Designing a minibinder for a ModE-like repressor

How do you grip a surface where a few hydrophobic side chains lie scattered among serines, amides and positive charges? A binder must cover the greasy spots while giving the polar groups partners to replace the water they lose. That is the problem posed by our site on the molybdate transport repressor ModE-like protein from Ureibacillus chungkukjangi.

Here is the target: MEQFDLFDLISERHGTIRRILEEKWNEMSDISISNSEWYIMSKVNNHQPTISMIAKNVQISRQAAHKVIKKLEAKGLVELVPGSNNRDKCIQLTDLGQICIDKYIVLKKDIEKKISENVEIQQLKAILKSDWGI

And here is our starting binder, 72 residues long: GRGRRLVERLAEKYGGNNFDEFSYEMVLDIASAFDDDDDDSEEDRDELIRDIANNLPGLSYDEIRDVYRELQ

Folding the sequences together gives this model.
């Protein structure tokens, strides 16, 4: 009998979903996008954050965020635009970056639909969004 | 690169610390970004070690730095 605490259960499910996403993405596209790159792109989508805001949201150093953003820029997925503060540039998705993130969102929704065949997904989301008191 | 090898060596040496798979892959990606962008500058090394320590629980700056120094 395996003993899985709450942390192990969440971690295992998150890892499984992420591996499925990576596999399906690689089947449909030649553009290689890593997990950190997807995460940063999701923070950029529908926003124009500065590098500092991305670093804070992702919980990495500003230098790490800048280096990952440069890789995304080199892939043609993001671009740097002037912000309201001339010292910090803002990041936005390119047209290609938007196409990629839109397809990724569809992949995620497809996985949720599959999960919903066995799990009440809206109740699960409500539980996850609730105040756990921690 | 050396950043990526550092993270892989840390996993080999300390893998019993129950590294969360997402955190490990995030740190691997960050390390690869450092490898691709720059040489082994002292500032980049320090920032990489700090990012690893902050995102892989159970490892200190000094432990990571010592493993970094063992790499050639």
């Amino acid at each position: 009998m395996e003993q899985f605490d709450l942390f192990d259960l969440i971690s295992e499910r998150h890892g499984t979903i992420r591996r499925i996403l990576e596999e399906k993405w690689n089947e449909m596209s030649d553009i290689s996008i890593s997990n950190s790159e997807w995460y940063i792109m999701s923070k950029v989508n529908n926003h124009q954050p500065t590098i500092s805001m991305i670093a804070k949201n992702v919980q990495i150093s500003r230098q790490a965020a800048h280096k990952v953003i440069k890789k995304l820029e080199a892939k043609g997925l993001v671009e740097l635009v002037p912000g309201s503060n001339n010292r910090d540039k803002c990041i936005q998705l390119t047209d290609l970056g938007q196409i990629c993130i839109d397809k990724y969102i569809v992949l995620k929704k497809d996985i949720e639909k599959k999960i919903s065949e066995n799990v009440e997904i809206q109740q699960l989301k409500a539980i996850l969004k609730s105040d756990w008191g921690i | 690169g050396r950043g990526r090898r550092l993270v892989e060596r840390l996993a080999e040496k300390y893998g019993g610390n129950n590294f969360d798979e997402f955190s490990y892959e995030m740190v691997l990606d960050i390390a690869s970004a450092f490898d691709d962008d720059d040489d082994d500058s002292e500032e980049d090394r320090d920032e990489l070690i700090r990012d690893i320590a902050n995102n892989l629980p159970g490892l200190s700056y000094d432990e990571i730095r010592d493993v970094y120094r063992e790499l050639q």

Every structure and binding outcome here is a computed prediction, with no experimental measurement behind it.

The binder's second helix supplies most of the interface, mixing hydrophobic residues such as F22, M26, I30 and F34 with acidic ones. Its third helix meets the target between Q59 and K67. Each mutant is built from, and compared with, the best design so far, which I call the working design.

Mutant 1. Relative to the working design, F to E at position 22 seems to disfavor complex formation in the prediction. F22, on the binder's second helix, rests against the target's H14, R18 and Y39. With glutamate there, no reliable bound arrangement emerges. You might expect an acid to suit a neighboring arginine, but the ring's broad surface probably matters more.

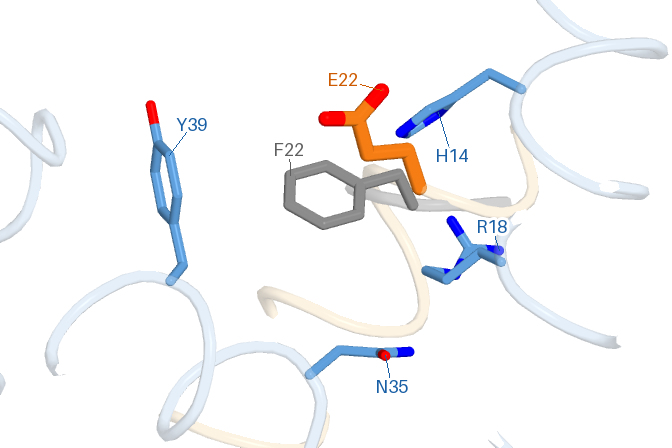
F to E at position 22, overlaid on the earlier design's pose, with the old side chain gray, the new one orange, and target residues H14, R18, N35 and Y39 blue. Throughout, dashed lines are the polar contacts of just the one model drawn; a bond that most other predictions lack is treated as absent in the text.

Mutant 2. The binder carrying E to Y at position 21, F to Y at position 22 and D to N at position 29 shows a predicted loss of affinity. All three sit on the second helix, where E21 forms a salt bridge with target R19, F22 provides its ring, and D29 hydrogen-bonds to target S34, N35 and S36. The mutant cannot be placed with confidence, and we cannot tell which mutation is responsible.

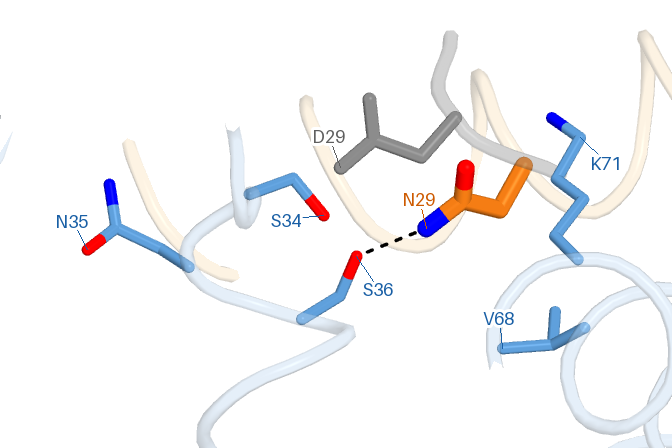
D to N at position 29, with target residues S34, N35, S36, V68 and K71.

Mutant 3. For S to W at position 32, the direction of predicted binding is downward. This second-helix serine only grazes target K71. A bulky indole may be hard to accommodate there, but the modelled complex is too uncertain to show it.

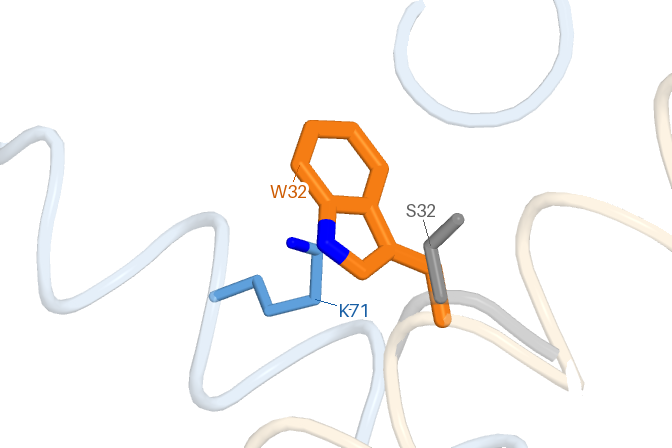
S to W at position 32, beside target K71.

Mutant 4. With S to V at position 32, the modelled grip is looser than the working design's, again without a dependable pose. Valine is much smaller than tryptophan, so sheer bulk is unlikely to explain both. Perhaps the position prefers a polar residue; its faint contact with target K71 does not settle the matter.

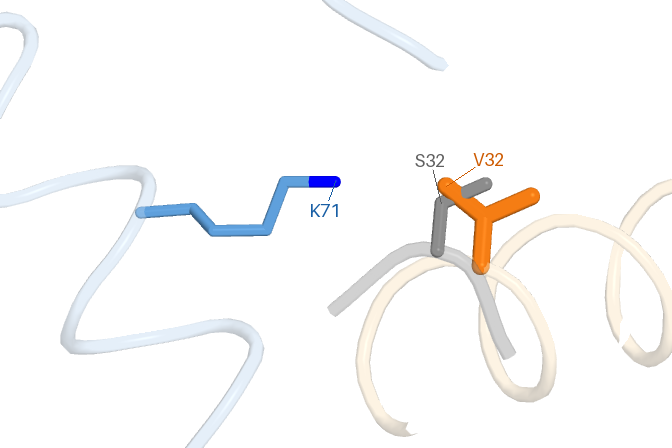
S to V at position 32, beside target K71.

Mutant 5. Relative to the working design, E to A at position 47 is predicted to favor complex formation strongly. On the third helix, glutamate and alanine both lie against target Q63, and now the binder's F34 reaches Q63 too. My inference is that removing a long, charged side chain lets the surfaces settle together, while alanine also suits a helix. We carry this mutation forward.

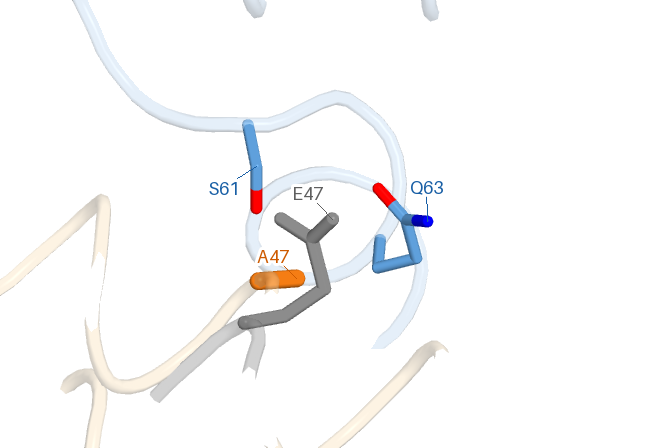
E to A at position 47, with target residues S61 and Q63.

Mutant 6. Compared with the new working design, the binder carrying D to E at position 29 shows a large loss of computed affinity. The aspartate hydrogen-bonds to target S34 and S36, including the backbone of S36. Glutamate still touches both serines but makes none of those bonds. The charge is unchanged, so one extra methylene apparently spoils the geometry.

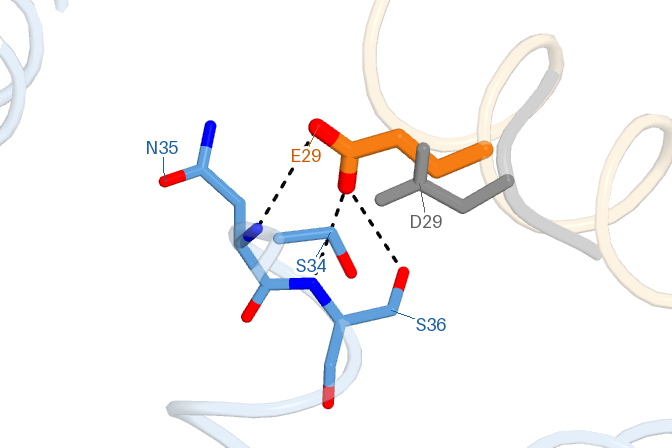
D to E at position 29, with target residues S34, N35 and S36.

Mutant 7. Take F to L at position 22, D to E at position 37 and E to P at position 43 together, and predicted binding heads steeply downward. Beforehand, F22 lies against target H14 and R18, the loop residue D37 pairs with target K67 and K70, and E43 scarcely reaches target Q63. Afterward, there is no trustworthy pose. The lost ring, the longer acid or a proline in the third helix could each contribute.

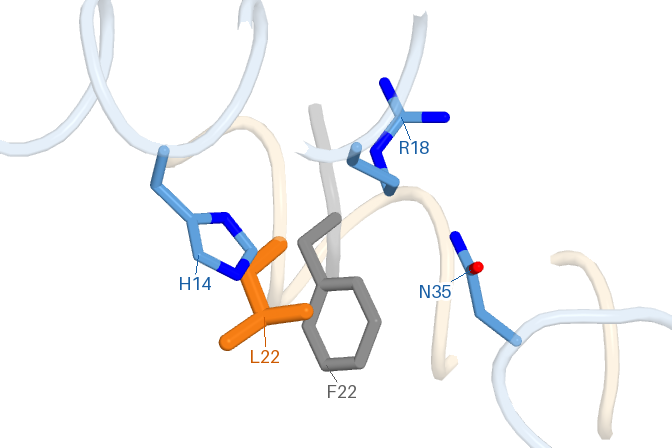
F to L at position 22, with target residues H14, R18 and N35.

Mutant 8. With A to L at position 33, the expected grip is looser than before. This second-helix alanine touches target K67, while leucine also reaches target A64, V68 and K71. Elsewhere, though, binder E25 loses its hydrogen bond to target N35, and binder M26 and D37 lose their packing against target Y39 and K67, respectively. The larger side chain may act as a wedge, gaining local contact at the expense of the overall fit.

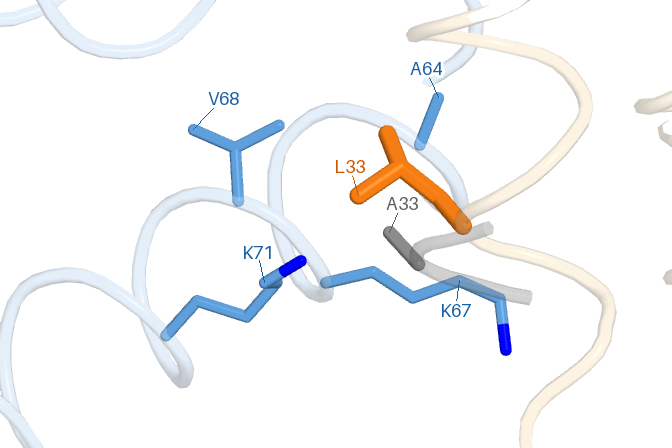
A to L at position 33, with target residues A64, K67, V68 and K71.

Mutant 9. In the prediction, D to I at position 51 seems to disfavor complex formation strongly. From the third helix, D51 nestles against target I60 and S61 and hydrogen-bonds to both the side chain and the backbone of S61. Isoleucine's side chain can make neither bond, which may be why no convincing complex appears.

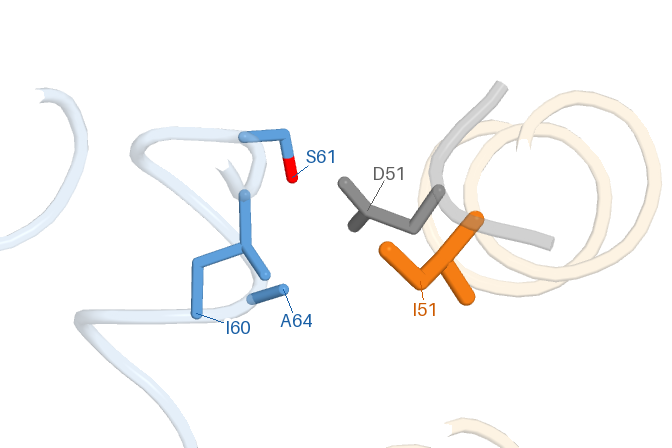
D to I at position 51, with target residues I60, S61 and A64.

Mutant 10. The binder carrying E to D at position 25, V to I at position 27 and N to W at position 55 shows a gain in predicted affinity. On the second helix, position 25 trades a hydrogen bond with target N35 for a salt bridge with target R18, while position 27 has no lasting target contact before or after. On the third helix, W55 keeps the hydrogen bond to the backbone of target Q59 and adds packing against target I60. Binder N54 now bonds to that same backbone. Both charge pairing and hydrophobic cover plausibly help, but we cannot divide the credit. All three mutations join the working design.

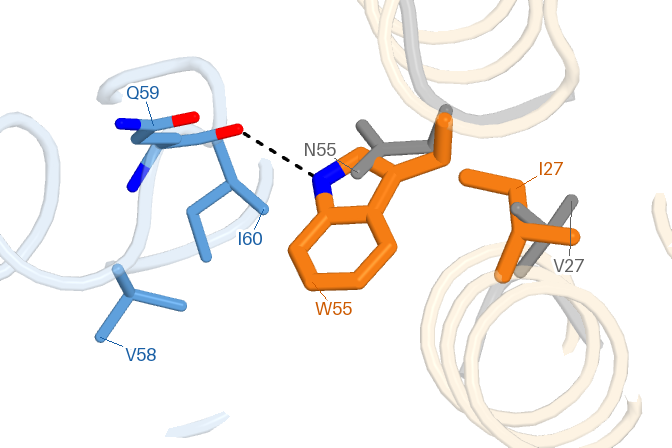
N to W at position 55 and V to I at position 27, with target residues V58, Q59 and I60.

Mutant 11. For F to D at position 22, A to D at position 33 and A to H at position 47, computed binding moves sharply downward. The original residues lean on target H14 and R18, K67, and Q63, respectively; the mutant's placement is unresolved. Added acids seem unable to make up for three altered nonpolar contacts, even near positive charges.

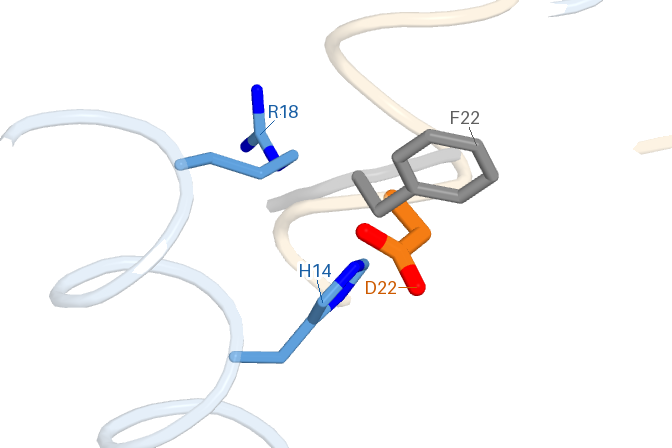
F to D at position 22, overlaid on the earlier design's pose, with target residues H14 and R18.

Mutant 12. With D to S at position 51, the predicted grip is much looser than before. Serine keeps the hydrogen bonds to target S61 and the contact with target I60, but no longer packs against S61. Binder F34 loses target Q63, while binder W55 gains contacts with target Y39 and the backbone of V58. These mixed changes do not readily explain so large a drop; aspartate's charge or reach may matter.

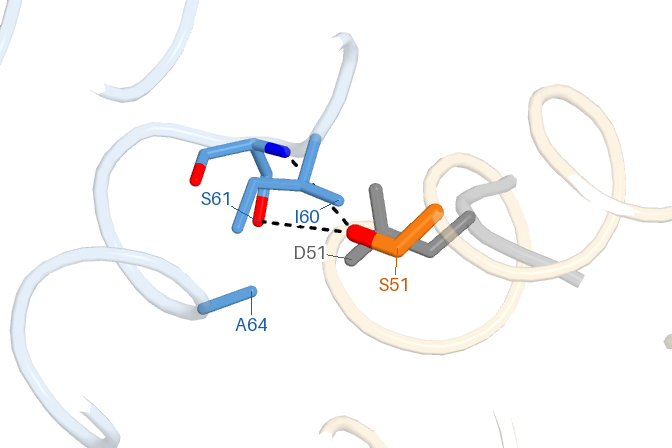
D to S at position 51, with target residues I60, S61 and A64.

Mutant 13. Relative to the working design, D to F at position 51 is expected to disfavor complex formation greatly. The ring cannot replace aspartate's hydrogen bonds to target S61, and the binder finds no clear seat. With branched, small polar and aromatic replacements all faring poorly, I infer that the carboxylate itself suits this spot.

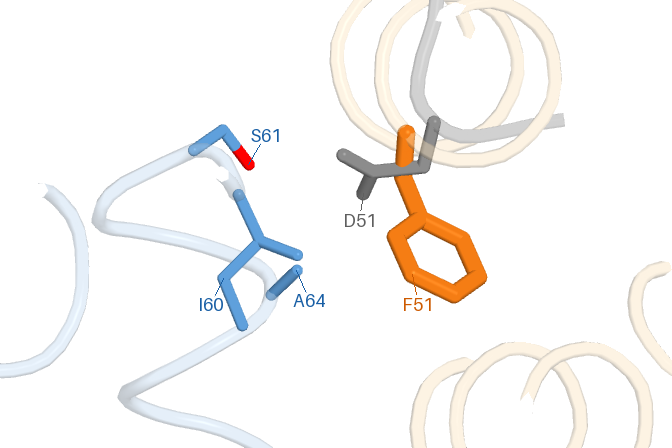
D to F at position 51, with target residues I60, S61 and A64.

Mutant 14. The binder carrying I to V at position 30 shows a loss of modelled affinity. From the second helix, isoleucine presses against target I60 and A64; valine, one carbon smaller, only brushes them. The hydrogen bond from binder D20 to target S11 also disappears. This hydrophobic patch appears to need the longer reach.

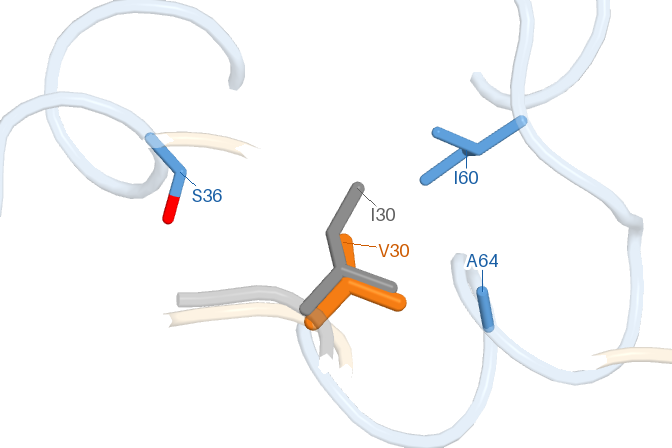
I to V at position 30, with target residues S36, I60 and A64.

Mutant 15. Combine N to R at position 18, D to M at position 37 and A to E at position 47, and the direction of predicted binding is far downward. N18, in a binder loop, has no consistent target contact. Methionine cannot keep D37's salt bridges to target K67 and K70, and glutamate reverses our earlier mutation beside target Q63. Either could hurt, but the pose is uncertain and the effects are entangled.

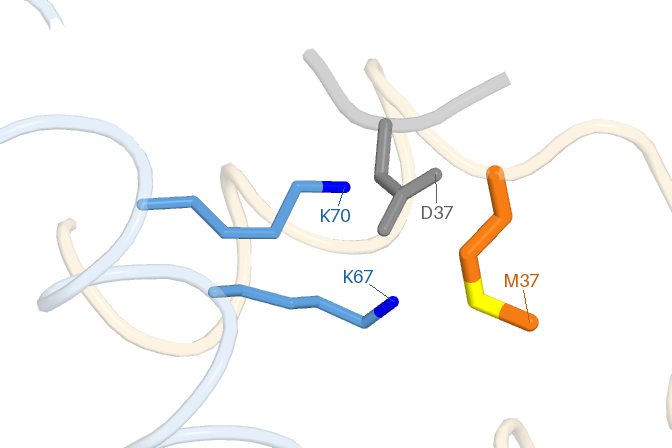
D to M at position 37, overlaid on the earlier design's pose, with target residues K67 and K70.

Mutant 16. With M to F at position 26, the computed grip is far looser than before. This second-helix methionine fits against target S36 and Y39, whereas phenylalanine yields no reliable arrangement. Both are hydrophobic, so the likely issue is shape: a flexible chain can bend where a rigid ring cannot.

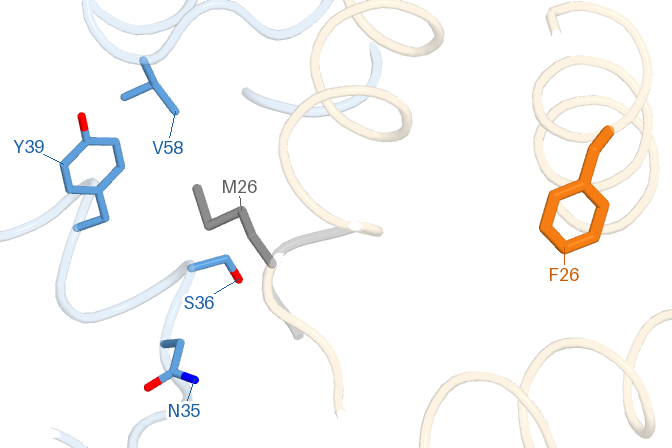
M to F at position 26, overlaid on the earlier design's pose, with target residues N35, S36, Y39 and V58.

Mutant 17. Together, N to I at position 18, D to Q at position 20 and F to Q at position 34 are predicted to disfavor complex formation strongly. In the working design, N18 holds no steady contact, its loop neighbor D20 hydrogen-bonds to target S11, and F34 covers target Q63, A64 and K67. Losing that ring is a plausible cost, but this mutant neither isolates it nor gives a pose we can trust.

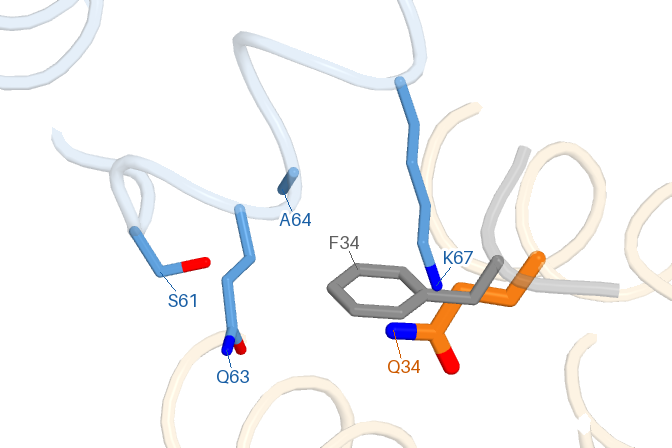
F to Q at position 34, with target residues S61, Q63, A64 and K67.

The best design overall is mutant 10, which carries E to D at position 25, V to I at position 27, E to A at position 47 and N to W at position 55. It is predicted to bind far better than the start, and its interface is modelled with confidence.

Here is its sequence: GRGRRLVERLAEKYGGNNFDEFSYDMILDIASAFDDDDDDSEEDRDALIRDIANWLPGLSYDEIRDVYRELQ

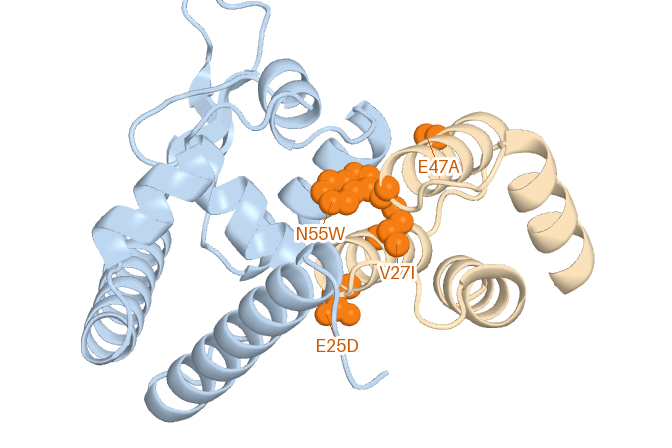
The whole final complex, with the target pale blue, the binder pale orange, and side chains that differ from the start as orange spheres.

So what does this target want? The predictions favor a closely fitted hydrophobic face on the binder's second helix: aromatic F22 against target H14 and R18, flexible M26 against target S36 and Y39, and I30 reaching target I60 and A64. They favor small residues at binder positions 33 and 47, and aspartate specifically at 29 and 51, facing target S36 and S61. Binder D25 and W55 are favored as part of a group with I27, while support for F34 and for D37's salt bridges rests on contacts and combined mutations.

The changes to avoid, by these predictions, are an acid at binder position 22, glutamate at 29 or 47, a rigid ring at 26, a shorter chain at 30, hydrophobic replacements at 32, extra bulk at 33, and loss of the carboxylate at 51.